The site on small ribosomal subunit protein uS8 (Microgenomates group) posed a mixed chemical problem: strands with backbone groups open to hydrogen bonding and small hydrophobic side chains, bordered by both acidic and basic residues. A nanobody was mutated against it, and each candidate was compared with the baseline, the best design so far. All structures and binding effects here were computed, and experiments would be needed to confirm them.

Target sequence: MFVVWQTTRVHPPFWRMPVVFPRTCCKRRTAGSDESEFLKGDMTDTIADMITRLRNGYAAHKTTVDMPHSKQKEAIGRLLEKEQYIEKLEVTGEGVEKALVLSLKYTEKRPVLTGIVRLSKPGLRKYSPANRIPRSLGGYGLTIVSTSMGIMSDKEAKKKGVGGELLCSVW

Starting nanobody: QVQLVESGGGLVQAEGSLRLSCLVSGDVDDLSLMGWYRQAPGKQREFVARIYQAGETNYADSVRGRFTISKDNSKKTLYLQMGSLQPEDTAVYYCRLYYGGDYWGQGTQVTVSS

In silico complex, binder last:
């Protein structure tokens, strides 16, 4: 049985059956990409790494996740904290030891953050003007946008009339 | 409450090896951001090594290639394998955990003789 898995980016769910397979030869690797390509590519997309750590942490019901610091990741984490998708974000250390620690939030034993996907990628950037920023989960979620005024939510970007690069969608 | 207890220190000759352990007790569901620090007499405490929750490691330049940090989540234990020890590695070694707060162990003495 050959099931092709991709990082979830979706609504709706669809990883099962049918995936496709005419030709079978996608090794059980994903998407037919070389595994070494994946390792090399991911080192340049620190936001995708953050997203993966968040999804994995919630899936394993962890109390915290940590990662090396970056200004973009810190800003995304602050916004997740403000929007109550995580309990808090903490920055610890200095220089080479600087790190982010995110305390995960659960309500009634369920993750508050149920999904997060990367939108703009280094190989395919996605931008939107303020009035066309896509709404996550019909407006119940959060789209994180990098604008000239900083990283902010879709609602804040619309209110300020600024567009920007679509970083990720959260729900 | 969370407690960290280091062990495995001692006296060793130059070029020798030691393995330090740090047992984490208390209400911790997974080892998160952990590291080793050391303080030689008369000096400030300095960073030695760090391991992230996902397993990446980072080392001070003075120990890179000689020391290896690792962890065992099932035993709630952090390790520091120290090889090619030199007299300048003599210090009290401290385990550190960041888990909703900053926690330190009591330290374990490592002495490297001539």
């Amino acid at each position: 049985m050959f099931v092709v898995w991709q990082t979830t980016r979706v609504h709706p769910p669809f990883w099962r059956m049918p995936v496709v397979f005419p030709r079978t030869c996608c090794k059980r690797r994903t998407a037919g990409s070389d595994e070494s390509e994946f390792l090399k590519g991911d080192m340049t997309d620190t936001i995708a790494d953050m997203i993966t750590r968040l999804r994995n942490g919630y899936a394993a019901h962890k109390t915290t996740v940590d990662m090396p610091h970056s200004k973009q990741k810190e800003a995304i984490g602050r916004l997740l904290e403000k929007e109550q998708y995580i309990e808090k974000l903490e920055v610890t250390g200095e220089g080479v030891e600087k790190a982010l620690v995110l305390s995960l939030k659960y309500t009634e034993k369920r993750p508050v953050l149920t999904g997060i996907v990367r939108l703009s990628k280094p190989g395919l950037r996605k931008y939107s003007p303020a009035n066309r920023i896509p709404r996550s989960l019909g407006g119940y979620g959060l789209t994180i946008v990098s604008t000239s005024m900083g990283i902010m939510s879709d609602k804040e970007a619309k209110k300020k009339g600024v567009g920007g690069e679509l970083l990720c969608s959260v729900w | 409450q969370v407690q960290l207890v280091e062990s495995g220190g001692g006296l060793v000759q130059a070029e020798g090896s030691l393995r330090l352990s740090c047992l984490v007790s208390g209400d911790v569901d997974d080892l998160s951001l952990m590291g080793w620090y050391r303080q030689a007499p008369g000096k400030q405490r300095e960073f030695v090594a760090r391991i992230y929750q996902a397993g990446e490691t980072n080392y001070a330049d003075s120990v890179r290639g000689r020391f290896t940090i690792s962890k065992d989540n099932s035993k709630k234990t952090l390790y520091l394998q120290m090889g090619s020890l030199q007299p300048e590695d003599t210090a009290v070694y401290y385990c550190r955990l960041y888990y909703g707060g900053d926690y330190w162990g009591q330290g374990t003495q490592v002495t490297v003789s001539s």

Numbering ran sequentially along each chain, not by an antibody scheme. Initially, binder L33 and Q53 hydrogen-bonded to the target strand carrying T64 and D66, while binder Y52 and Y98 lay against the strands. Binder D30 and E56 formed salt bridges with target K62 and R53, respectively.

## Candidate 1

Per the model, L33H probably lowered affinity for the target. In CDR1, L33 had rested against target D66 and hydrogen-bonded to it through its own backbone. With histidine, the binder could not be placed reliably, perhaps because a polar ring fitted less well than leucine.

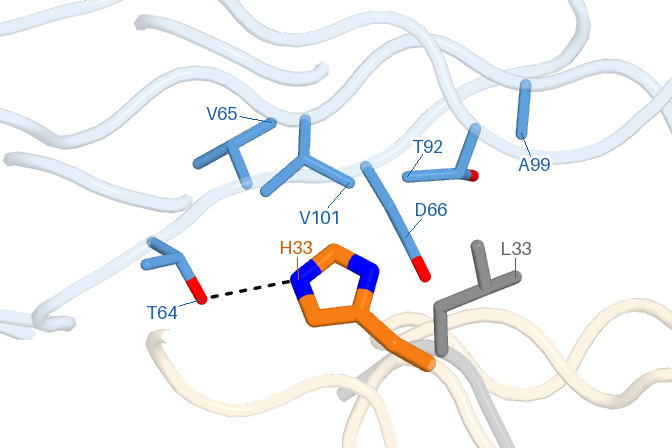
L33H near target T64, V65 and D66, with the old side chain gray, the new one orange and target residues blue. Only one of the repeated predictions is pictured each time, with dashes for its possible hydrogen bonds; a bond that most other predictions lack is treated as absent in the text.

## Candidate 2

The S32R/Q53Y variant was predicted to engage the target far less strongly than the baseline did. CDR1 S32 had only grazed target T64 and D66, whereas CDR2 Q53 had hydrogen-bonded to both. No dependable binding mode emerged, and either larger side chain could have crowded the strand.

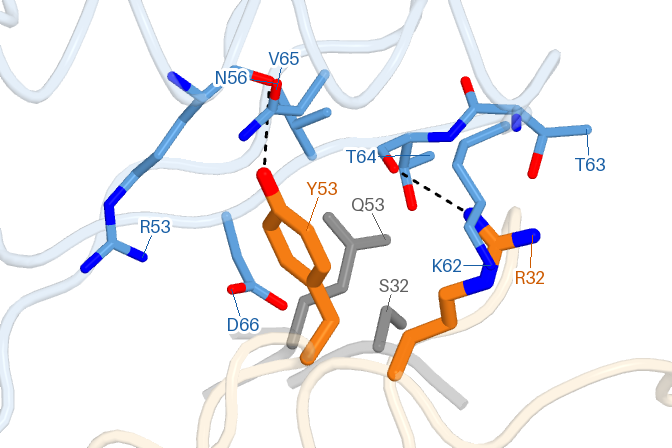
S32R/Q53Y near target K62, T63, T64 and D66.

## Candidate 3

The computed result for Y52W/Y98I was much weaker binding. CDR2 Y52 had covered target D66, M67, P68 and A99. CDR3 Y98 had packed against target E90, T92 and V101, with a hydrogen bond to E90 that an isoleucine side chain could not make. The new complex was uncertain, and neither mutation could be singled out.

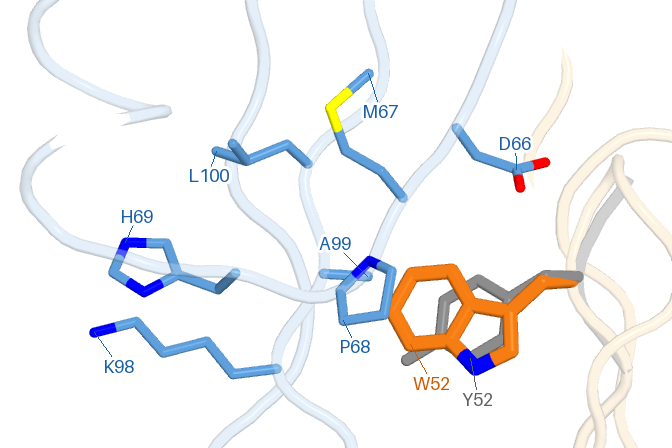
Y52W, laid onto the earlier design's pose, near target D66, M67, P68 and A99.

## Candidate 4

What L33F/R50Y did, basically, was sharply reduce predicted binding. It replaced the leucine against target D66 and the CDR2 arginine that hydrogen-bonded to the backbone of target E97. The rings may have been too bulky, but no trustworthy pose was available to show it.

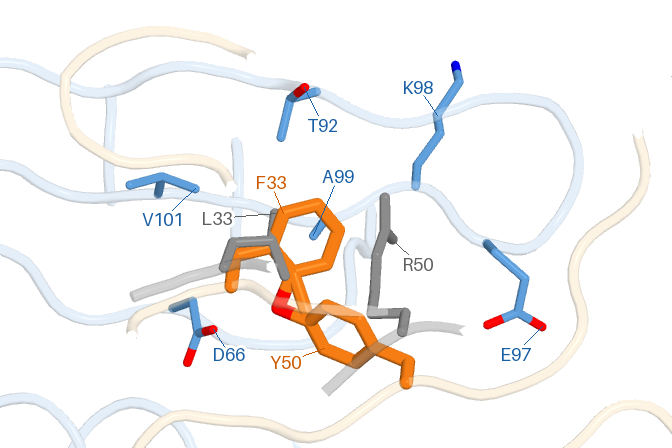
L33F/R50Y near target D66, E97 and A99.

## Candidate 5

Per the model, S32K/L33K probably lowered affinity a great deal. Lysines near acidic target D66 might have seemed complementary, yet the binder found no well-defined position. Any attraction may have failed to repay the loss of leucine packing.

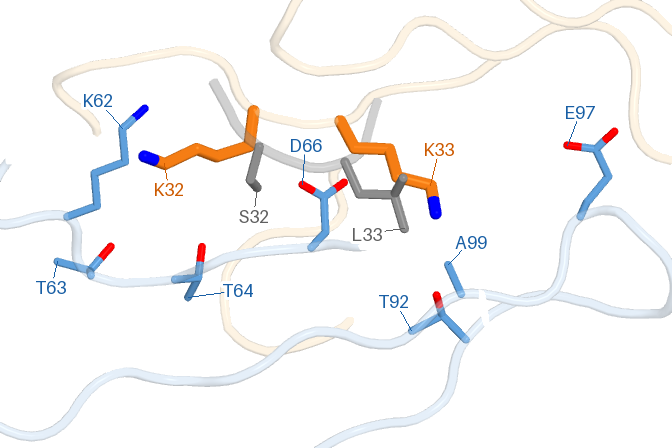
S32K/L33K near target T64, D66 and E97.

## Candidate 6

The D29I variant was predicted to engage the target about as strongly as the baseline did, and was not kept. CDR1 lost a hydrogen bond to the backbone of target T63, and isoleucine made no lasting contact. New packing by framework Y37 on target E97 and framework F47 on target V96 may have compensated.

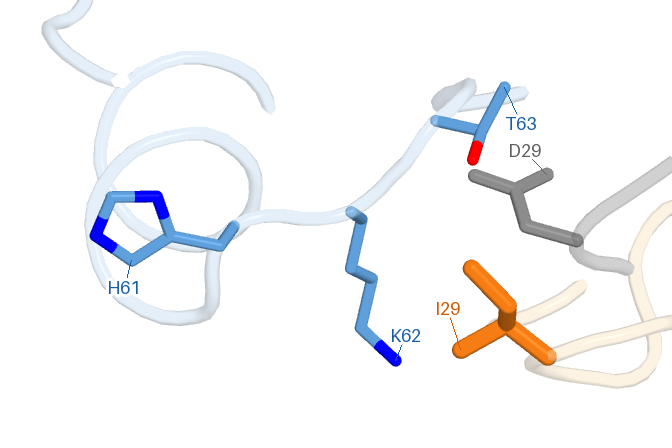
D29I near target H61, K62 and T63.

## Candidate 7

For D29N/S32R, the computation gave weaker binding. Binder R32 hydrogen-bonded to target T63, but position 29 let go of that residue's backbone, and binder Y52 lost contact with target A99. The framework packing seen with D29I reappeared, so it was no guarantee of improvement.

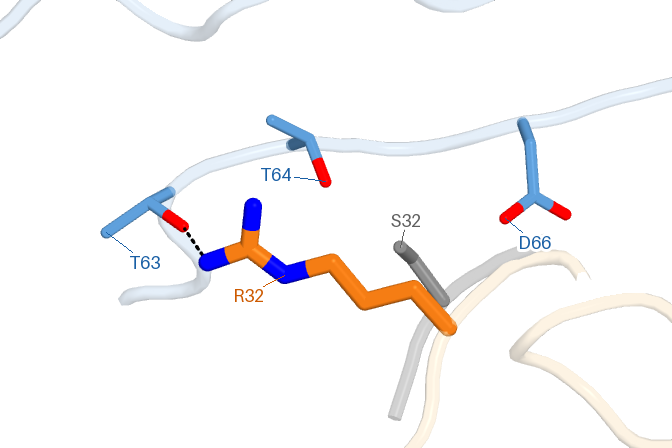
S32R near target T63, T64 and D66.

## Candidate 8

In essence, L33T/Q53T greatly reduced predicted binding. The original residues had held target T64 and D66, and the variant's placement was unresolved. Short, branched threonines may have lacked the reach of leucine and glutamine, though their effects were not separated.

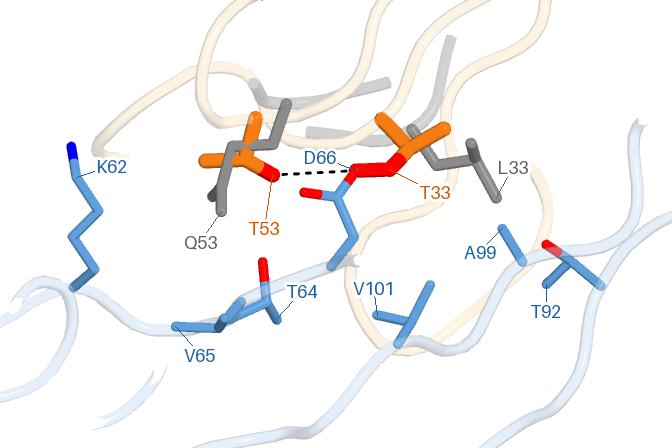
L33T/Q53T near target T64, V65 and D66.

## Candidate 9

Per the model, D29L/G100S probably left affinity about the same. Binder L29 only brushed target T63, where aspartate had made a hydrogen bond. CDR3 position 100 traded a glancing contact with target K88 for equally faint ones with T63 and T64. The starting design remained the baseline.

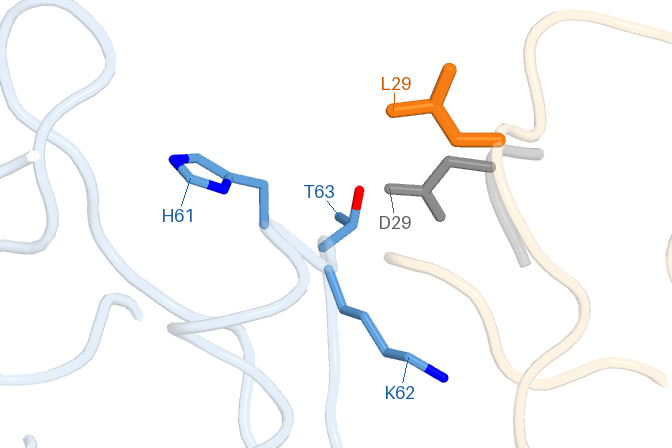
D29L near target H61, K62 and T63.

## Candidate 10

The D30F/Y52F variant was predicted to engage the target more strongly than the baseline did, and replaced it. In CDR1, F30 exchanged the salt bridge with target K62 for packing, plausibly along the lysine's hydrocarbon stem. Binder Q53 also gained packing and a hydrogen bond with K62. Binder F52 kept all of tyrosine's contacts, suggesting that the hydroxyl was dispensable. This comparison alone could not credit either mutation.

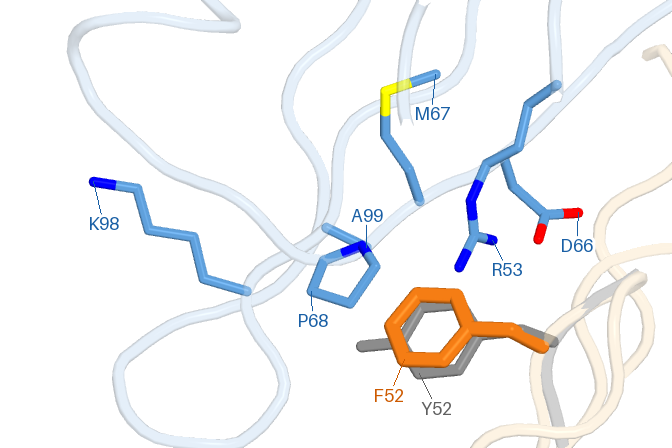
Y52F near target D66, M67, P68 and A99.

## Candidate 11

Computed binding for F52H was weaker. Histidine hydrogen-bonded to target D66 and still touched M67 and P68, but no longer packed against D66 or A99. Binder N58 also gained a hydrogen bond to the backbone of target V96. Nonpolar coverage of the patch was apparently worth more than these polar contacts.

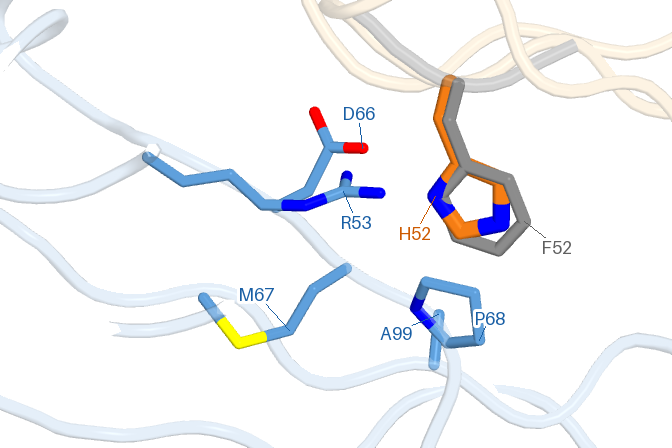
F52H near target D66, M67, P68 and A99.

## Candidate 12

What Q53Y did was cut predicted binding severely. Tyrosine still leaned on target K62, and its backbone still bonded to target D66. However, glutamine's side-chain hydrogen bonds to target K62, D66 and the T64 backbone were gone. An amide, able to donate and accept at separate atoms, seemed much better suited to this polar cluster.

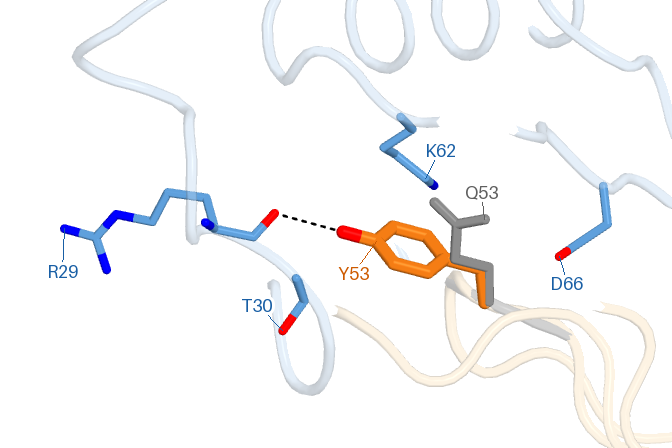
Q53Y near target K62 and D66, with the old binder laid onto the new pose.

## Candidate 13

Per the model, F30S/F52L probably made little difference to affinity, and it was not adopted. Binder L52 covered target D66, M67 and P68 but missed A99. Binder positions 30 and 53 released target K62, and L33 stopped packing on target D66. New hydrogen bonds from binder D29 to target T63 and binder S32 to target T64 may have offset those losses.

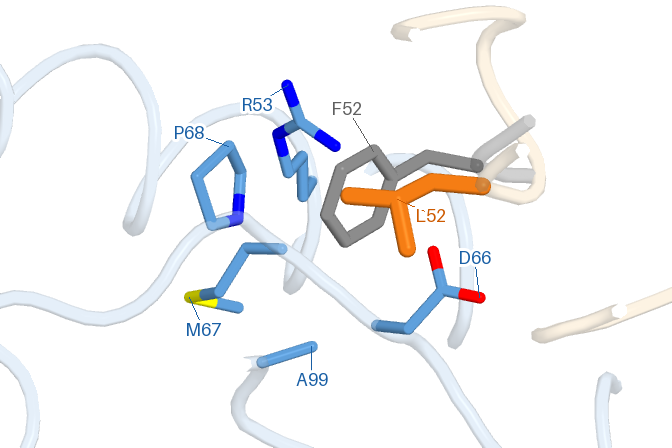
F52L near target D66, M67, P68 and A99.

## Candidate 14

The Q53R variant was predicted to engage the target far less strongly than the baseline did. Glutamine had linked target K62, T64 and D66, whereas arginine yielded no credible arrangement. Its length and its positive charge near K62 were possible causes, and like tyrosine it lacked the amide.

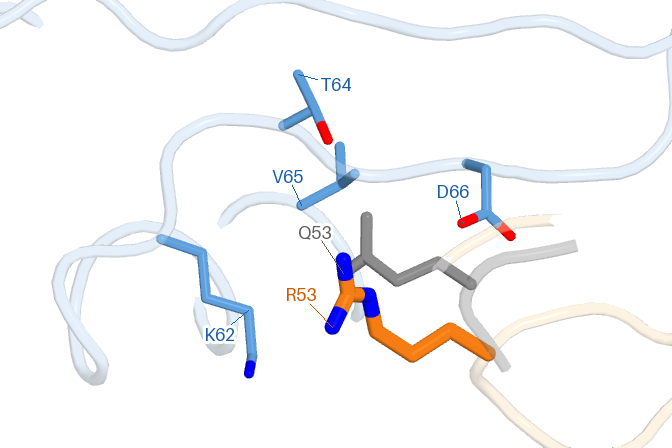
Q53R near target K62, T64, V65 and D66.

## Candidate 15

The computation for F30D/T57Q showed essentially unaltered binding, so the baseline stayed. Binder D30 regained its salt bridge with target K62 as binder Q53 withdrew from that lysine, and binder D29 and Y99 gained contacts with target T63. CDR2 position 57 had no stable contact before or after. This hinted that Y52F had driven the earlier predicted gain, although T57Q kept the comparison from being clean.

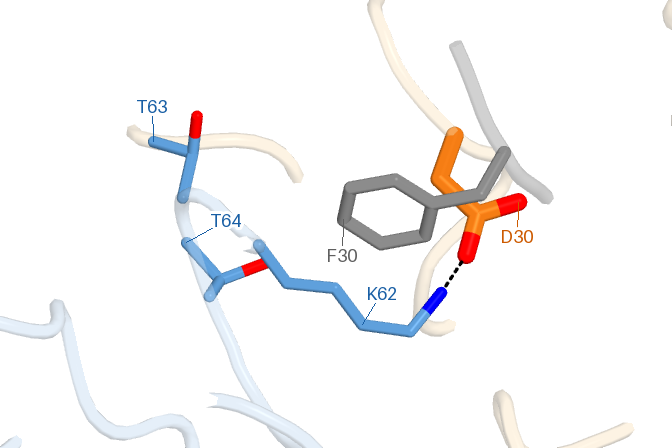
F30D near target K62, T63 and T64.

## Candidate 16

What N58V did, basically, was boost predicted binding, and it joined the baseline. The CDR2 asparagine had scarcely reached V96 in a target loop, whereas valine packed against it. Pairing these hydrophobic side chains probably outweighed the loss of binder Q53's packing on target K62.

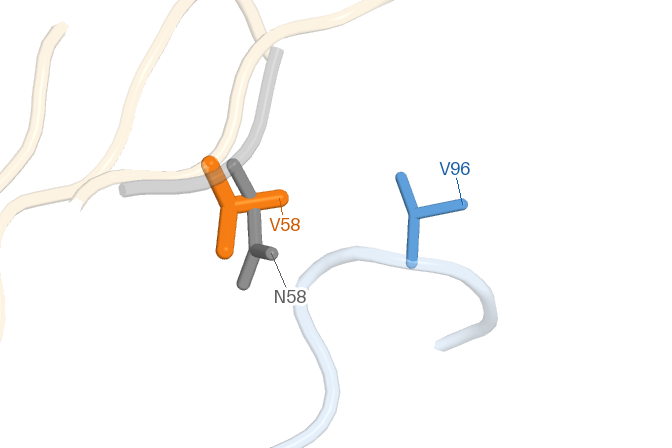
N58V near target V96.

## Candidate 17

Per the model, R50Q probably boosted affinity, and it was carried forward. Like arginine, glutamine lay against target E97 and hydrogen-bonded to its backbone. The binder shifted, and E97 lost both its packing with binder Y37 and its salt bridge with binder R96. These contacts did not explain the gain.

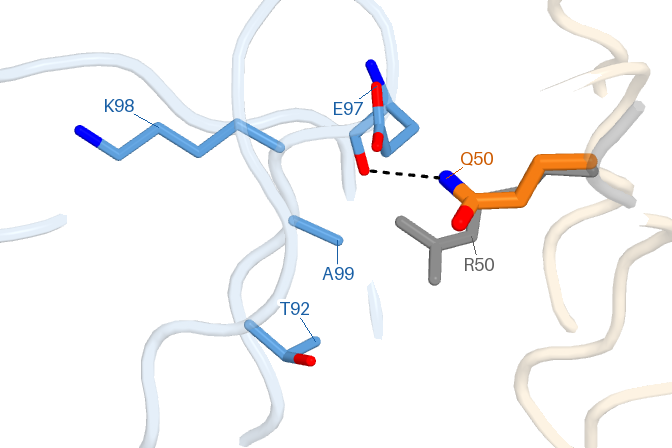
R50Q near target T92, E97, K98 and A99.

## Candidate 18

The E56D/G100Y variant was predicted to engage the target more strongly than the baseline did, and both mutations were kept. In CDR2, the shorter D56 preserved the salt bridge with target R53 without glutamate's close approach to the like-charged target D49. In CDR3, Y100 settled against target T63 and T64, where glycine had made no persistent contact. The pose moved, and binder Y99 gained a hydrogen bond to T63. Less repulsion, more packing or both could have been responsible.

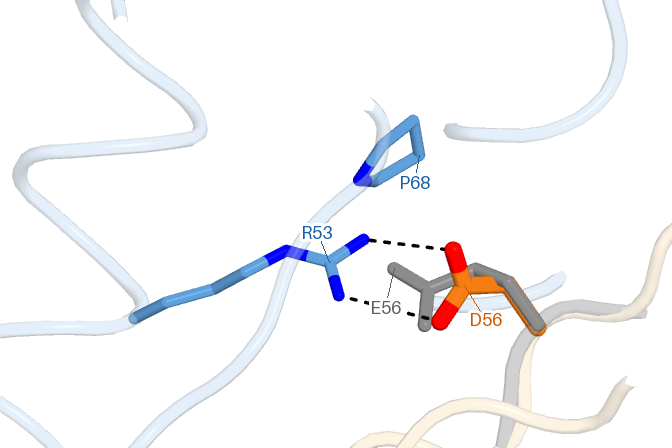
E56D near target R53 and P68, with the old binder laid onto the new pose.

## The resulting design

The best design carried D30F/R50Q/Y52F/E56D/N58V/G100Y. It was predicted to bind far better than the starting nanobody, with a confidently modelled interface.

Final nanobody: QVQLVESGGGLVQAEGSLRLSCLVSGDVDFLSLMGWYRQAPGKQREFVAQIFQAGDTVYADSVRGRFTISKDNSKKTLYLQMGSLQPEDTAVYYCRLYYYGDYWGQGTQVTVSS

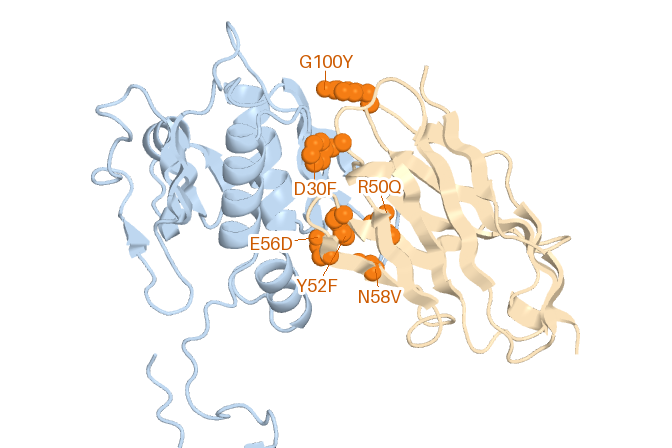
The whole final complex, with the target pale blue, the binder pale orange and side chains that differ from the start as orange spheres.

The predictions favored a binder anchored on the target's T64–D66 strand by leucine at 33 and glutamine at 53. Around that anchor, they favored a nonpolar side chain such as phenylalanine at 52, over target M67 and P68, and valine at 58, against target V96. Glutamine was preferred to arginine at 50, even beside acidic target E97. A short acid at 56, facing target R53, and tyrosine at 100, over target T63 and T64, were favored as a pair. Binder Y98 held target E90, T92 and V101, though it was never tested alone, while binder positions 29 and 30 tolerated varied chemistry.

The changes to avoid, by these predictions, were replacing binder Q53 with tyrosine or arginine and putting histidine at 33 or 52. Every candidate that gave up binder L33 or Q53 had weaker predicted binding, and a new hydrogen bond at 52 did not make up for lost packing.